# Swapping residues in a nanobody against a Ruoffia DUF503 protein

The target is a DUF503 domain-containing protein from Ruoffia, possibly just one domain of it.

Target sequence: MHVHVLTITFIINDAYSLKDKRRIVKSIIQKSQGRFKVSAAEVAFHDILNQSELAFGIVTSDAKLGKKRLEDIFAFIESTYPIMVTEYNIAGM

Starting nanobody (VHH, 122 residues): QVQLQESGGGLVQPGGSLRLSCSASGSSISRFNLGWYRQALGKQRELVANIDTRGRAYYIDSVKGRFTISRDNAKNMVYLQMNSLKPEDTAVYFCNAGRYRRGEIGKREAYWGQGTQVTVSS

Predicted starting complex, target first:
């Protein structure tokens, strides 16, 4: 059993209210869950207008597959949304 | 544990400059991502500038070309040089240090200063 977690911290340049930010965050979460079969949540910066941190989790029987899927999520988010990634981390057990 | 203390705020005329400093104690900042945030009266706190552990800087569009974030790991300091200041830059400015330990599952470790007031008025 392998558990992998991606955390990603990013700036949202076009957020003018927390409502606008939350729409972007919800879209990222919902599309990532639908495409990659992962658990996802915002885990930090909830009250910061233009910044968010998301966590994505997966359980697999194959460690390489789990890590690759998380790398694919990172690439999907970076290519699909007008955000600026400032930090990410992939960790597992 | 990291303790952060900001300094260098004050009252300045439009077009002026200020240099904010953030002094860290307790642990080295070398493994932390560092940021400056601001909060104007009645508004949400926003990121202004971020500098990662490799020294790469990120800025919001409204401050690009006017503000410069820098870090001095040897002195355990982070700075924000603010030039060409505008009334819309008026806010309390906060320093932040945060990190994940590489390869660990867990909550982001984060620390905040108490803030320093910057007021830009004619």

Numbering runs sequentially along each chain, without an antibody scheme. The site on the target spans strands bearing Thr7, Gln51, Glu53, Met84, Thr86 and Glu87, and a loop bearing Phe45, Ile48 and Leu49. Every structure and outcome here is a computed view of the interface, not a measurement. Each round modifies the baseline, the best design so far.

## Round 1: Phe32→Tyr + Asp52→Asn + Arg102→His

In the binder, Phe32 (CDR1) has no stable contact, Asp52 (CDR2) grazes target Thr86, and Arg102 (CDR3) grazes target Asn89. The variant is predicted to associate more readily than the starting design and becomes the baseline.

Asn52 brushes target Thr86 and Glu87, while Tyr32 and His102 stay unengaged. Binder Leu47, Arg108 and Trp112 gain packing against target Gln51, Ala44 and Ile48 respectively, though binder Asn33 loses its hydrogen bond to Glu87. Removing a negative charge near Glu87 may help, but no swap is isolated.

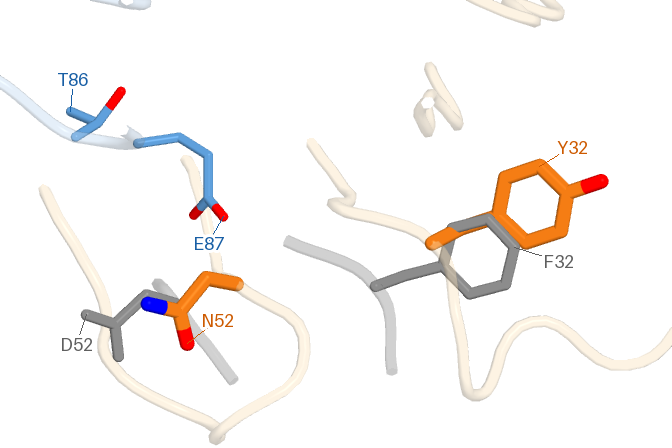
Asp52→Asn and Phe32→Tyr with target Thr86 and Glu87, showing old side chains in gray, new ones in orange and target residues in blue. Throughout, dashed lines are the polar contacts of just the one model drawn; only those that persist from model to model count as bonds in the text.

## Round 2: Tyr58→Leu

Tyr58 in CDR2 rests against target Met84 and Thr86. The predicted effect of the swap on binding is negative, so the baseline stays.

Leu58 keeps only Thr86. Binder Asn50 also settles against Thr86, while binder Arg108 leaves target Ala44. A branched side chain may span this patch less well than a flat ring.

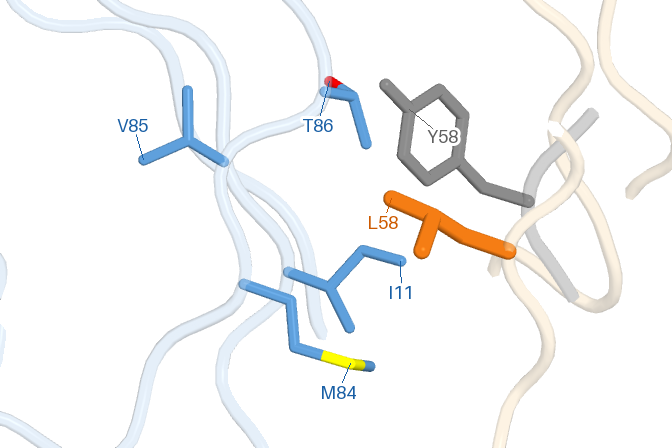
Tyr58→Leu with target Ile11, Met84, Val85 and Thr86.

## Round 3: Tyr58→His

The same tyrosine, lying on target Met84 and Thr86, now becomes histidine. The modelled interaction benefits, and His58 is carried forward.

Histidine keeps both contacts, and binder Asn52 gains a hydrogen bond to target Glu87. The smaller ring plausibly preserves packing while letting CDR2 sit more favorably.

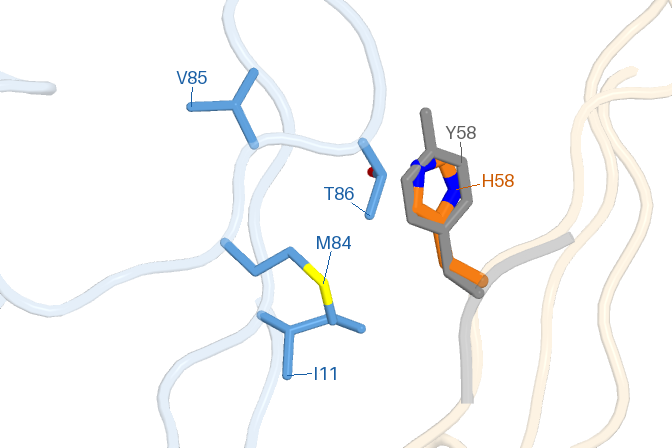
Tyr58→His with target Ile11, Met84, Val85 and Thr86.

## Round 4: Gly98→Lys + Arg101→Asn + Glu104→Arg

None of these CDR3 residues touches the target consistently. Against the baseline, predicted binding is far worse, and the swaps are dropped.

Lys98 meets target Phe45 and forms a salt bridge with Glu53, while Asn101 and Arg104 remain free. However, binder Asn52 loses target Glu87, and binder Trp112 loses target Ile48. A long side chain replacing glycine may displace other parts of the interface.

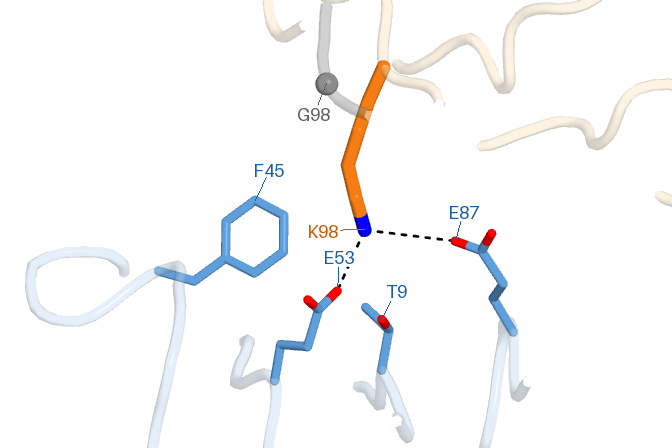
Gly98→Lys with target Thr9, Phe45, Glu53 and Glu87.

## Round 5: His58→Ser + Asn96→Met + Glu104→Ala

Binder His58 covers target Met84 and Thr86. In CDR3, Asn96 grazes target Phe45 and Glu104 has no partner. The variant is expected to associate about as readily as the baseline, which stays.

Ser58 retains only Thr86, while Met96 packs against Phe45 and Ala104 against target Thr7. The new nonpolar contacts may offset the missing ring.

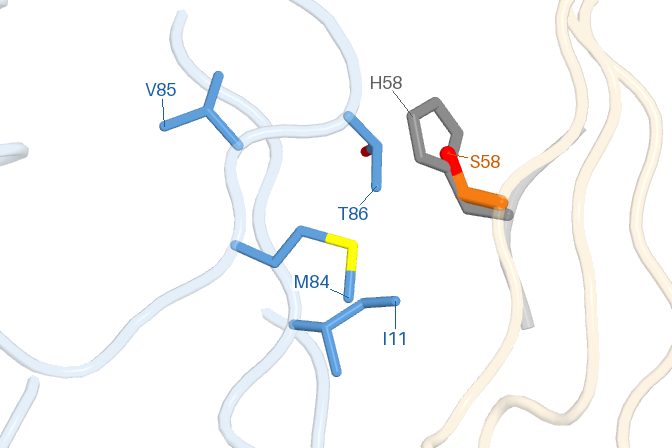
His58→Ser with target Ile11, Met84, Val85 and Thr86.

## Round 6: Gly98→Lys

Binder Gly98, which has no lasting contact, now changes alone. The computed effect on binding is strongly negative, so glycine stays.

Lysine again engages target Phase45 and Glu53, and binder Asn52 and Trp112 again lose their contacts. This swap is enough to account for round 4. Its salt bridge apparently cannot repay the cost of losing glycine's small size or flexibility.

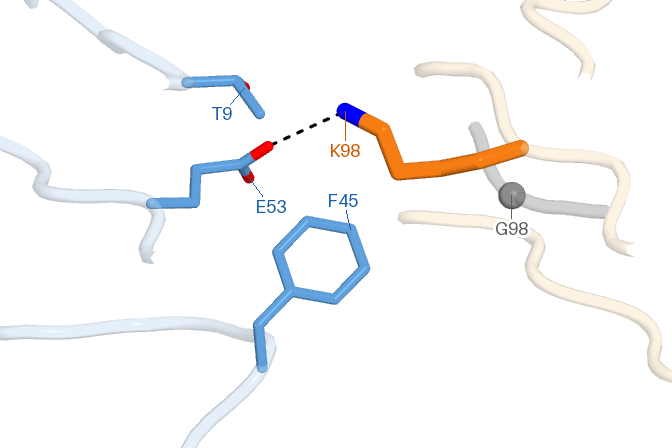
Gly98→Lys with target Thr9, Phe45 and Glu53.

## Round 7: Glu104→Arg + Gly106→Ile + Ala110→Gly

All three CDR3 positions lack stable target contacts. The predicted interaction benefits, making this the new baseline.

Ile106 brushes target Val5 and Met93 as binder Ile105 releases them, while Arg104 and Gly110 stay unengaged. Binder Tyr37 gains packing with target Phe45, and binder Asn50 a hydrogen bond to target Thr86. The gain may come indirectly from a reshaped loop, with no single swap clearly responsible.

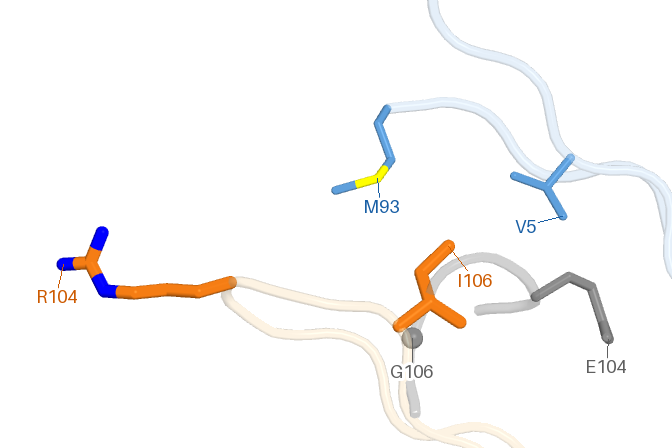
Glu104→Arg and Gly106→Ile with target Val5 and Met93, the old binder overlaid on the new pose.

## Round 8: His58→Ser + Tyr100→Arg + Gly103→Lys

Binder His58 lies on target Met84 and Thr86. In CDR3, Tyr100 packs against target Thr7 and Glu53, hydrogen-bonding to the latter, and Gly103 grazes target Met93. Predicted binding comes out worse than for the baseline, which is kept.

Arg100 forms a salt bridge with Glu53 but lacks tyrosine's packing, Ser58 only skims its patch, and Lys103 finds no partner. Binder Asn50 and Asn52 lose their hydrogen bonds. Charge pairing seems a poor exchange for two rings.

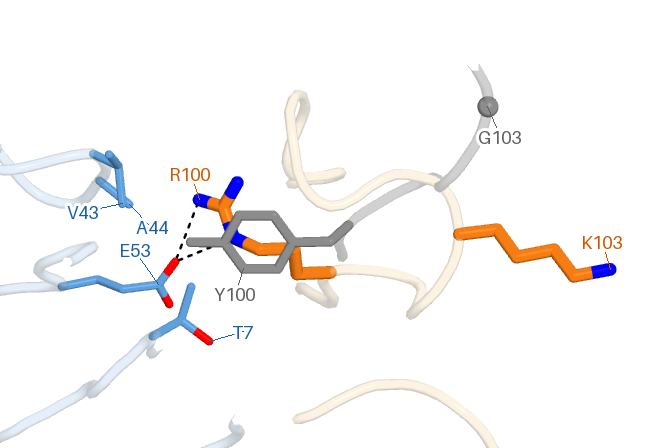
Tyr100→Arg and Gly103→Lys with target Thr7, Val43, Ala44 and Glu53.

## Round 9: Arg104→Asn

Arg104 in CDR3 has no regular partner. The variant is predicted to associate about as readily as the baseline, so arginine stays.

Asn104 is equally detached, suggesting that round 7's gain does not need a positive charge here.

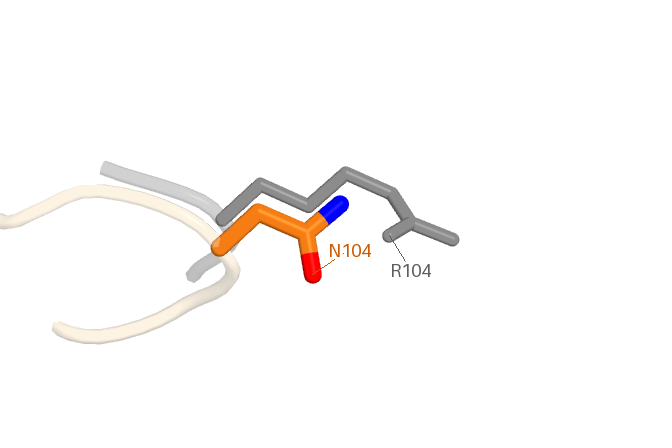
Arg104→Asn, with no target residue near enough to draw.

## Round 10: Asn33→Tyr + Asn96→Asp + Tyr100→Asn

Binder Asn33 (CDR1) grazes target Glu87, binder Asn96 grazes Phe45, and binder Tyr100 holds Thr7 and Glu53. The predicted effect on binding is strongly negative, and the baseline stands.

Tyr33 packs against Phe45 and Asp96 brushes it, but Asn100 loses contact. CDR2 trades its hydrogen bonds for others involving backbone atoms. Losing the Tyr100 ring is a likely cost, as is adding an acid to a face that meets glutamates.

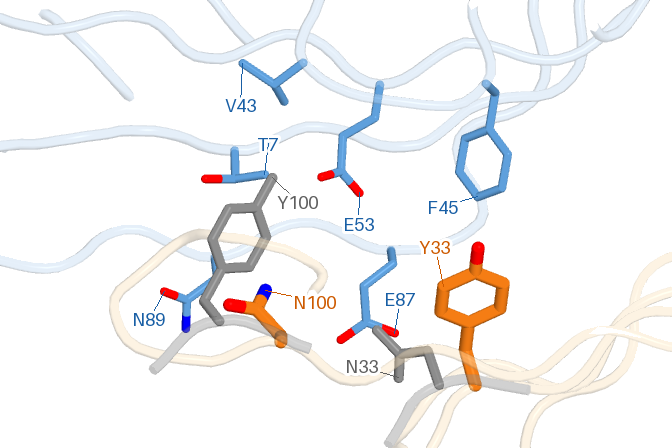
Asn33→Tyr and Tyr100→Asn with target Thr7, Phe45, Glu53 and Glu87.

## Round 11: Asn50→Thr

Binder Asn50 in CDR2 packs against target Thr86 and hydrogen-bonds to it. The modelled interaction is essentially unaffected, and asparagine stays.

Thr50 only skims target Gln51 and Thr86, so that hydrogen bond appears dispensable.

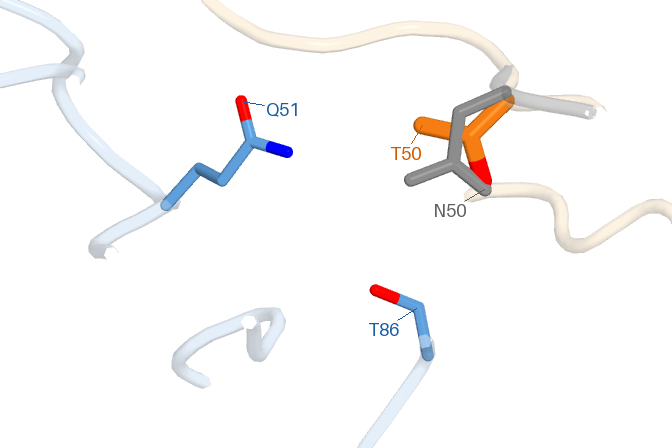
Binder Asn50→Thr with target Gln51 and Thr86.

## Round 12: Asn52→Ser + Arg54→Gly + Arg108→His

In CDR2, Asn52 hydrogen-bonds to target Glu87 and Arg54 is free. Arg108 in CDR3 lies against target Ala44 and Glu53, forming a salt bridge with the latter. Relative to the baseline, computed binding is far worse, and nothing carries forward.

Ser52 and Gly54 make no stable contact, and His108 keeps only Ala44. Shorter and mostly uncharged, histidine probably cannot replace arginine at Glu53, though losing the Glu87 bond may also matter.

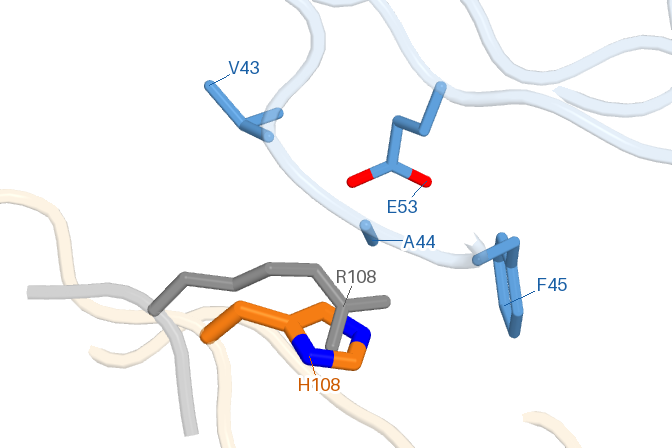
Arg108→His with target Val43, Ala44, Phe45 and Glu53.

## Round 13: Asn50→Gly + Asn52→Asp + Tyr100→Val

These binder residues hydrogen-bond to target Thr86, Glu87 and Glu53 respectively, with Tyr100 also touching Thr7. The variant is predicted to associate far less readily than the baseline and is set aside.

All three positions disengage. Binder Asn33 picks up Glu87 and binder Arg99 pairs with Glu53, evidently without compensating. Valine may be too short, and Asp52 may repel Glu87.

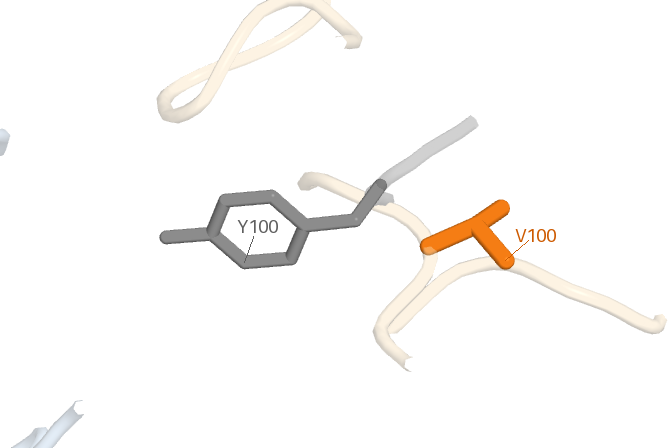
Tyr100→Val, with the old binder overlaid on the new pose and no target residue near enough to draw.

## Round 14: Ile106→Phe

Ile106 in CDR3 lightly touches target Val5 and Met93. The expected effect on binding is neutral, so isoleucine stays.

Phe106 sits more fully against Met93, but extra packing here seems to add little.

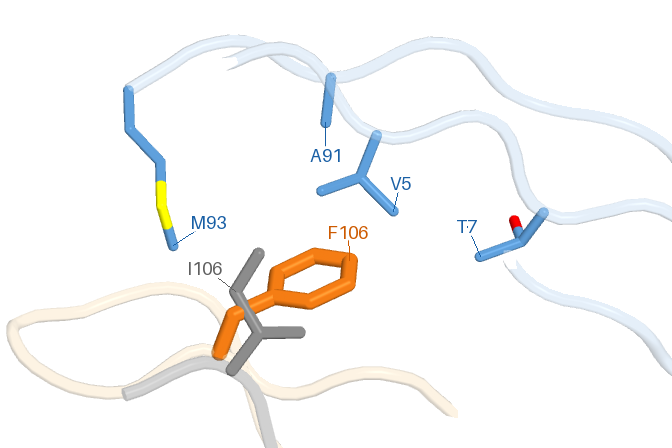
Ile106→Phe with target Val5, Thr7, Ala91 and Met93.

## Round 15: Arg54→Tyr + Tyr100→Trp + Arg108→Leu

Binder Arg54 is free, while Tyr100 and Arg108 share target Glu53 and touch target Thr7 and Ala44 respectively. The predicted interaction suffers greatly, leaving the baseline unchanged.

The variant cannot be placed reliably, so its contacts offer no explanation. Replacing both partners of Glu53 is a plausible cause.

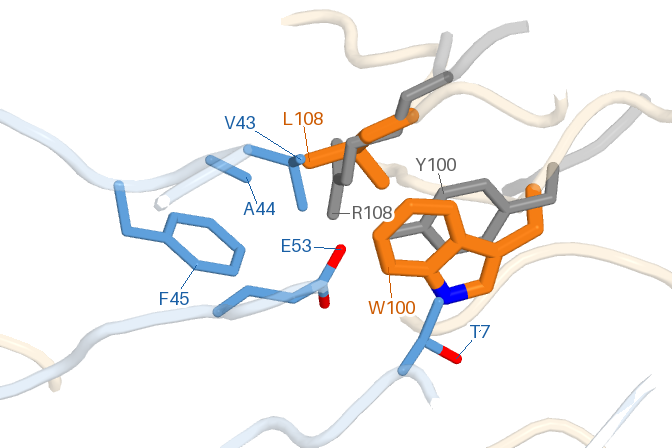
Tyr100→Trp and Arg108→Leu, overlaid on the earlier pose, with target Thr7, Ala44, Phe45 and Glu53.

## Round 16: Asn52→Glu + Tyr59→Arg + Arg108→Leu

Binder Asn52 bonds to target Glu87, Tyr59 (CDR2) grazes target Ile11 and Met84, and binder Arg108 holds target Ala44 and Glu53. Predicted binding is far worse than for the baseline, which stays.

Again no dependable arrangement emerges. Adding an acid near Glu87 while removing the positive charge at Glu53 may spoil the charge match.

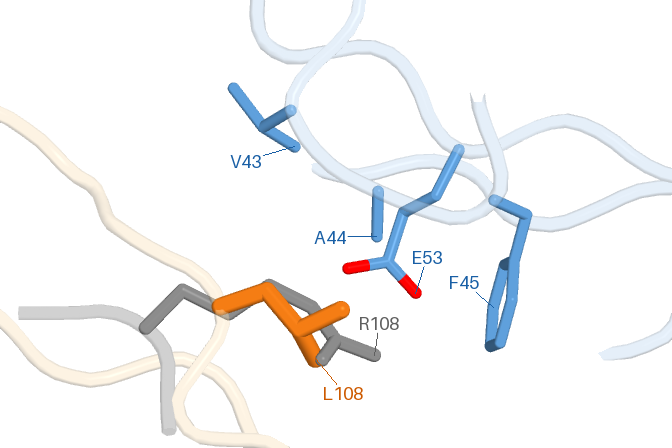
Arg108→Leu, overlaid on the earlier pose, with target Val43, Ala44, Phe45 and Glu53.

## The resulting design and what the target wants

The best design comes from round 7 and is predicted to bind far better than the start, with a confidently modelled interface. It carries Phe32→Tyr + Asp52→Asn + Tyr58→His + Arg102→His + Glu104→Arg + Gly106→Ile + Ala110→Gly.

Final sequence: QVQLQESGGGLVQPGGSLRLSCSASGSSISRYNLGWYRQALGKQRELVANINTRGRAHYIDSVKGRFTISRDNAKNMVYLQMNSLKPEDTAVYFCNAGRYRHGRIIKREGYWGQGTQVTVSS

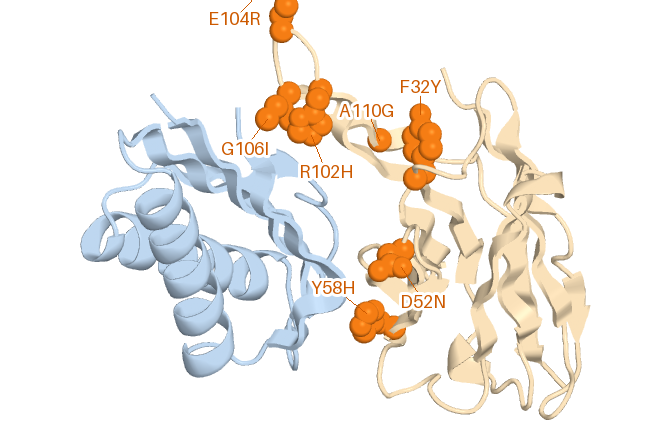
The final complex, with the target pale blue, the binder pale orange and side chains that differ from the start as orange spheres.

Much of the modelled interface comes from framework residues that no round varies. Binder Tyr37, Arg45 and Trp112 pack around target Ile48, and binder Gln44 meets target Leu18. Binder Tyr37, Arg45 and Leu47 hydrogen-bond to target Gln51, Leu49 and Asn50 respectively.

In the binder's loops, the predictions favor Tyr100 and Arg108, an aromatic hydrogen-bond donor and a long cation, at target Glu53, and the neutral amide Asn52 at target Glu87, although this evidence comes from combined swaps. Single swaps support a compact histidine ring at 58, over target Met84 and Thr86, and glycine over lysine at 98. Binder positions 50, 104 and 106 tolerate some change. The predictions disfavor acids facing the target's glutamates, removal of Glu53's partners, and new salt bridges that cost existing packing and hydrogen bonds.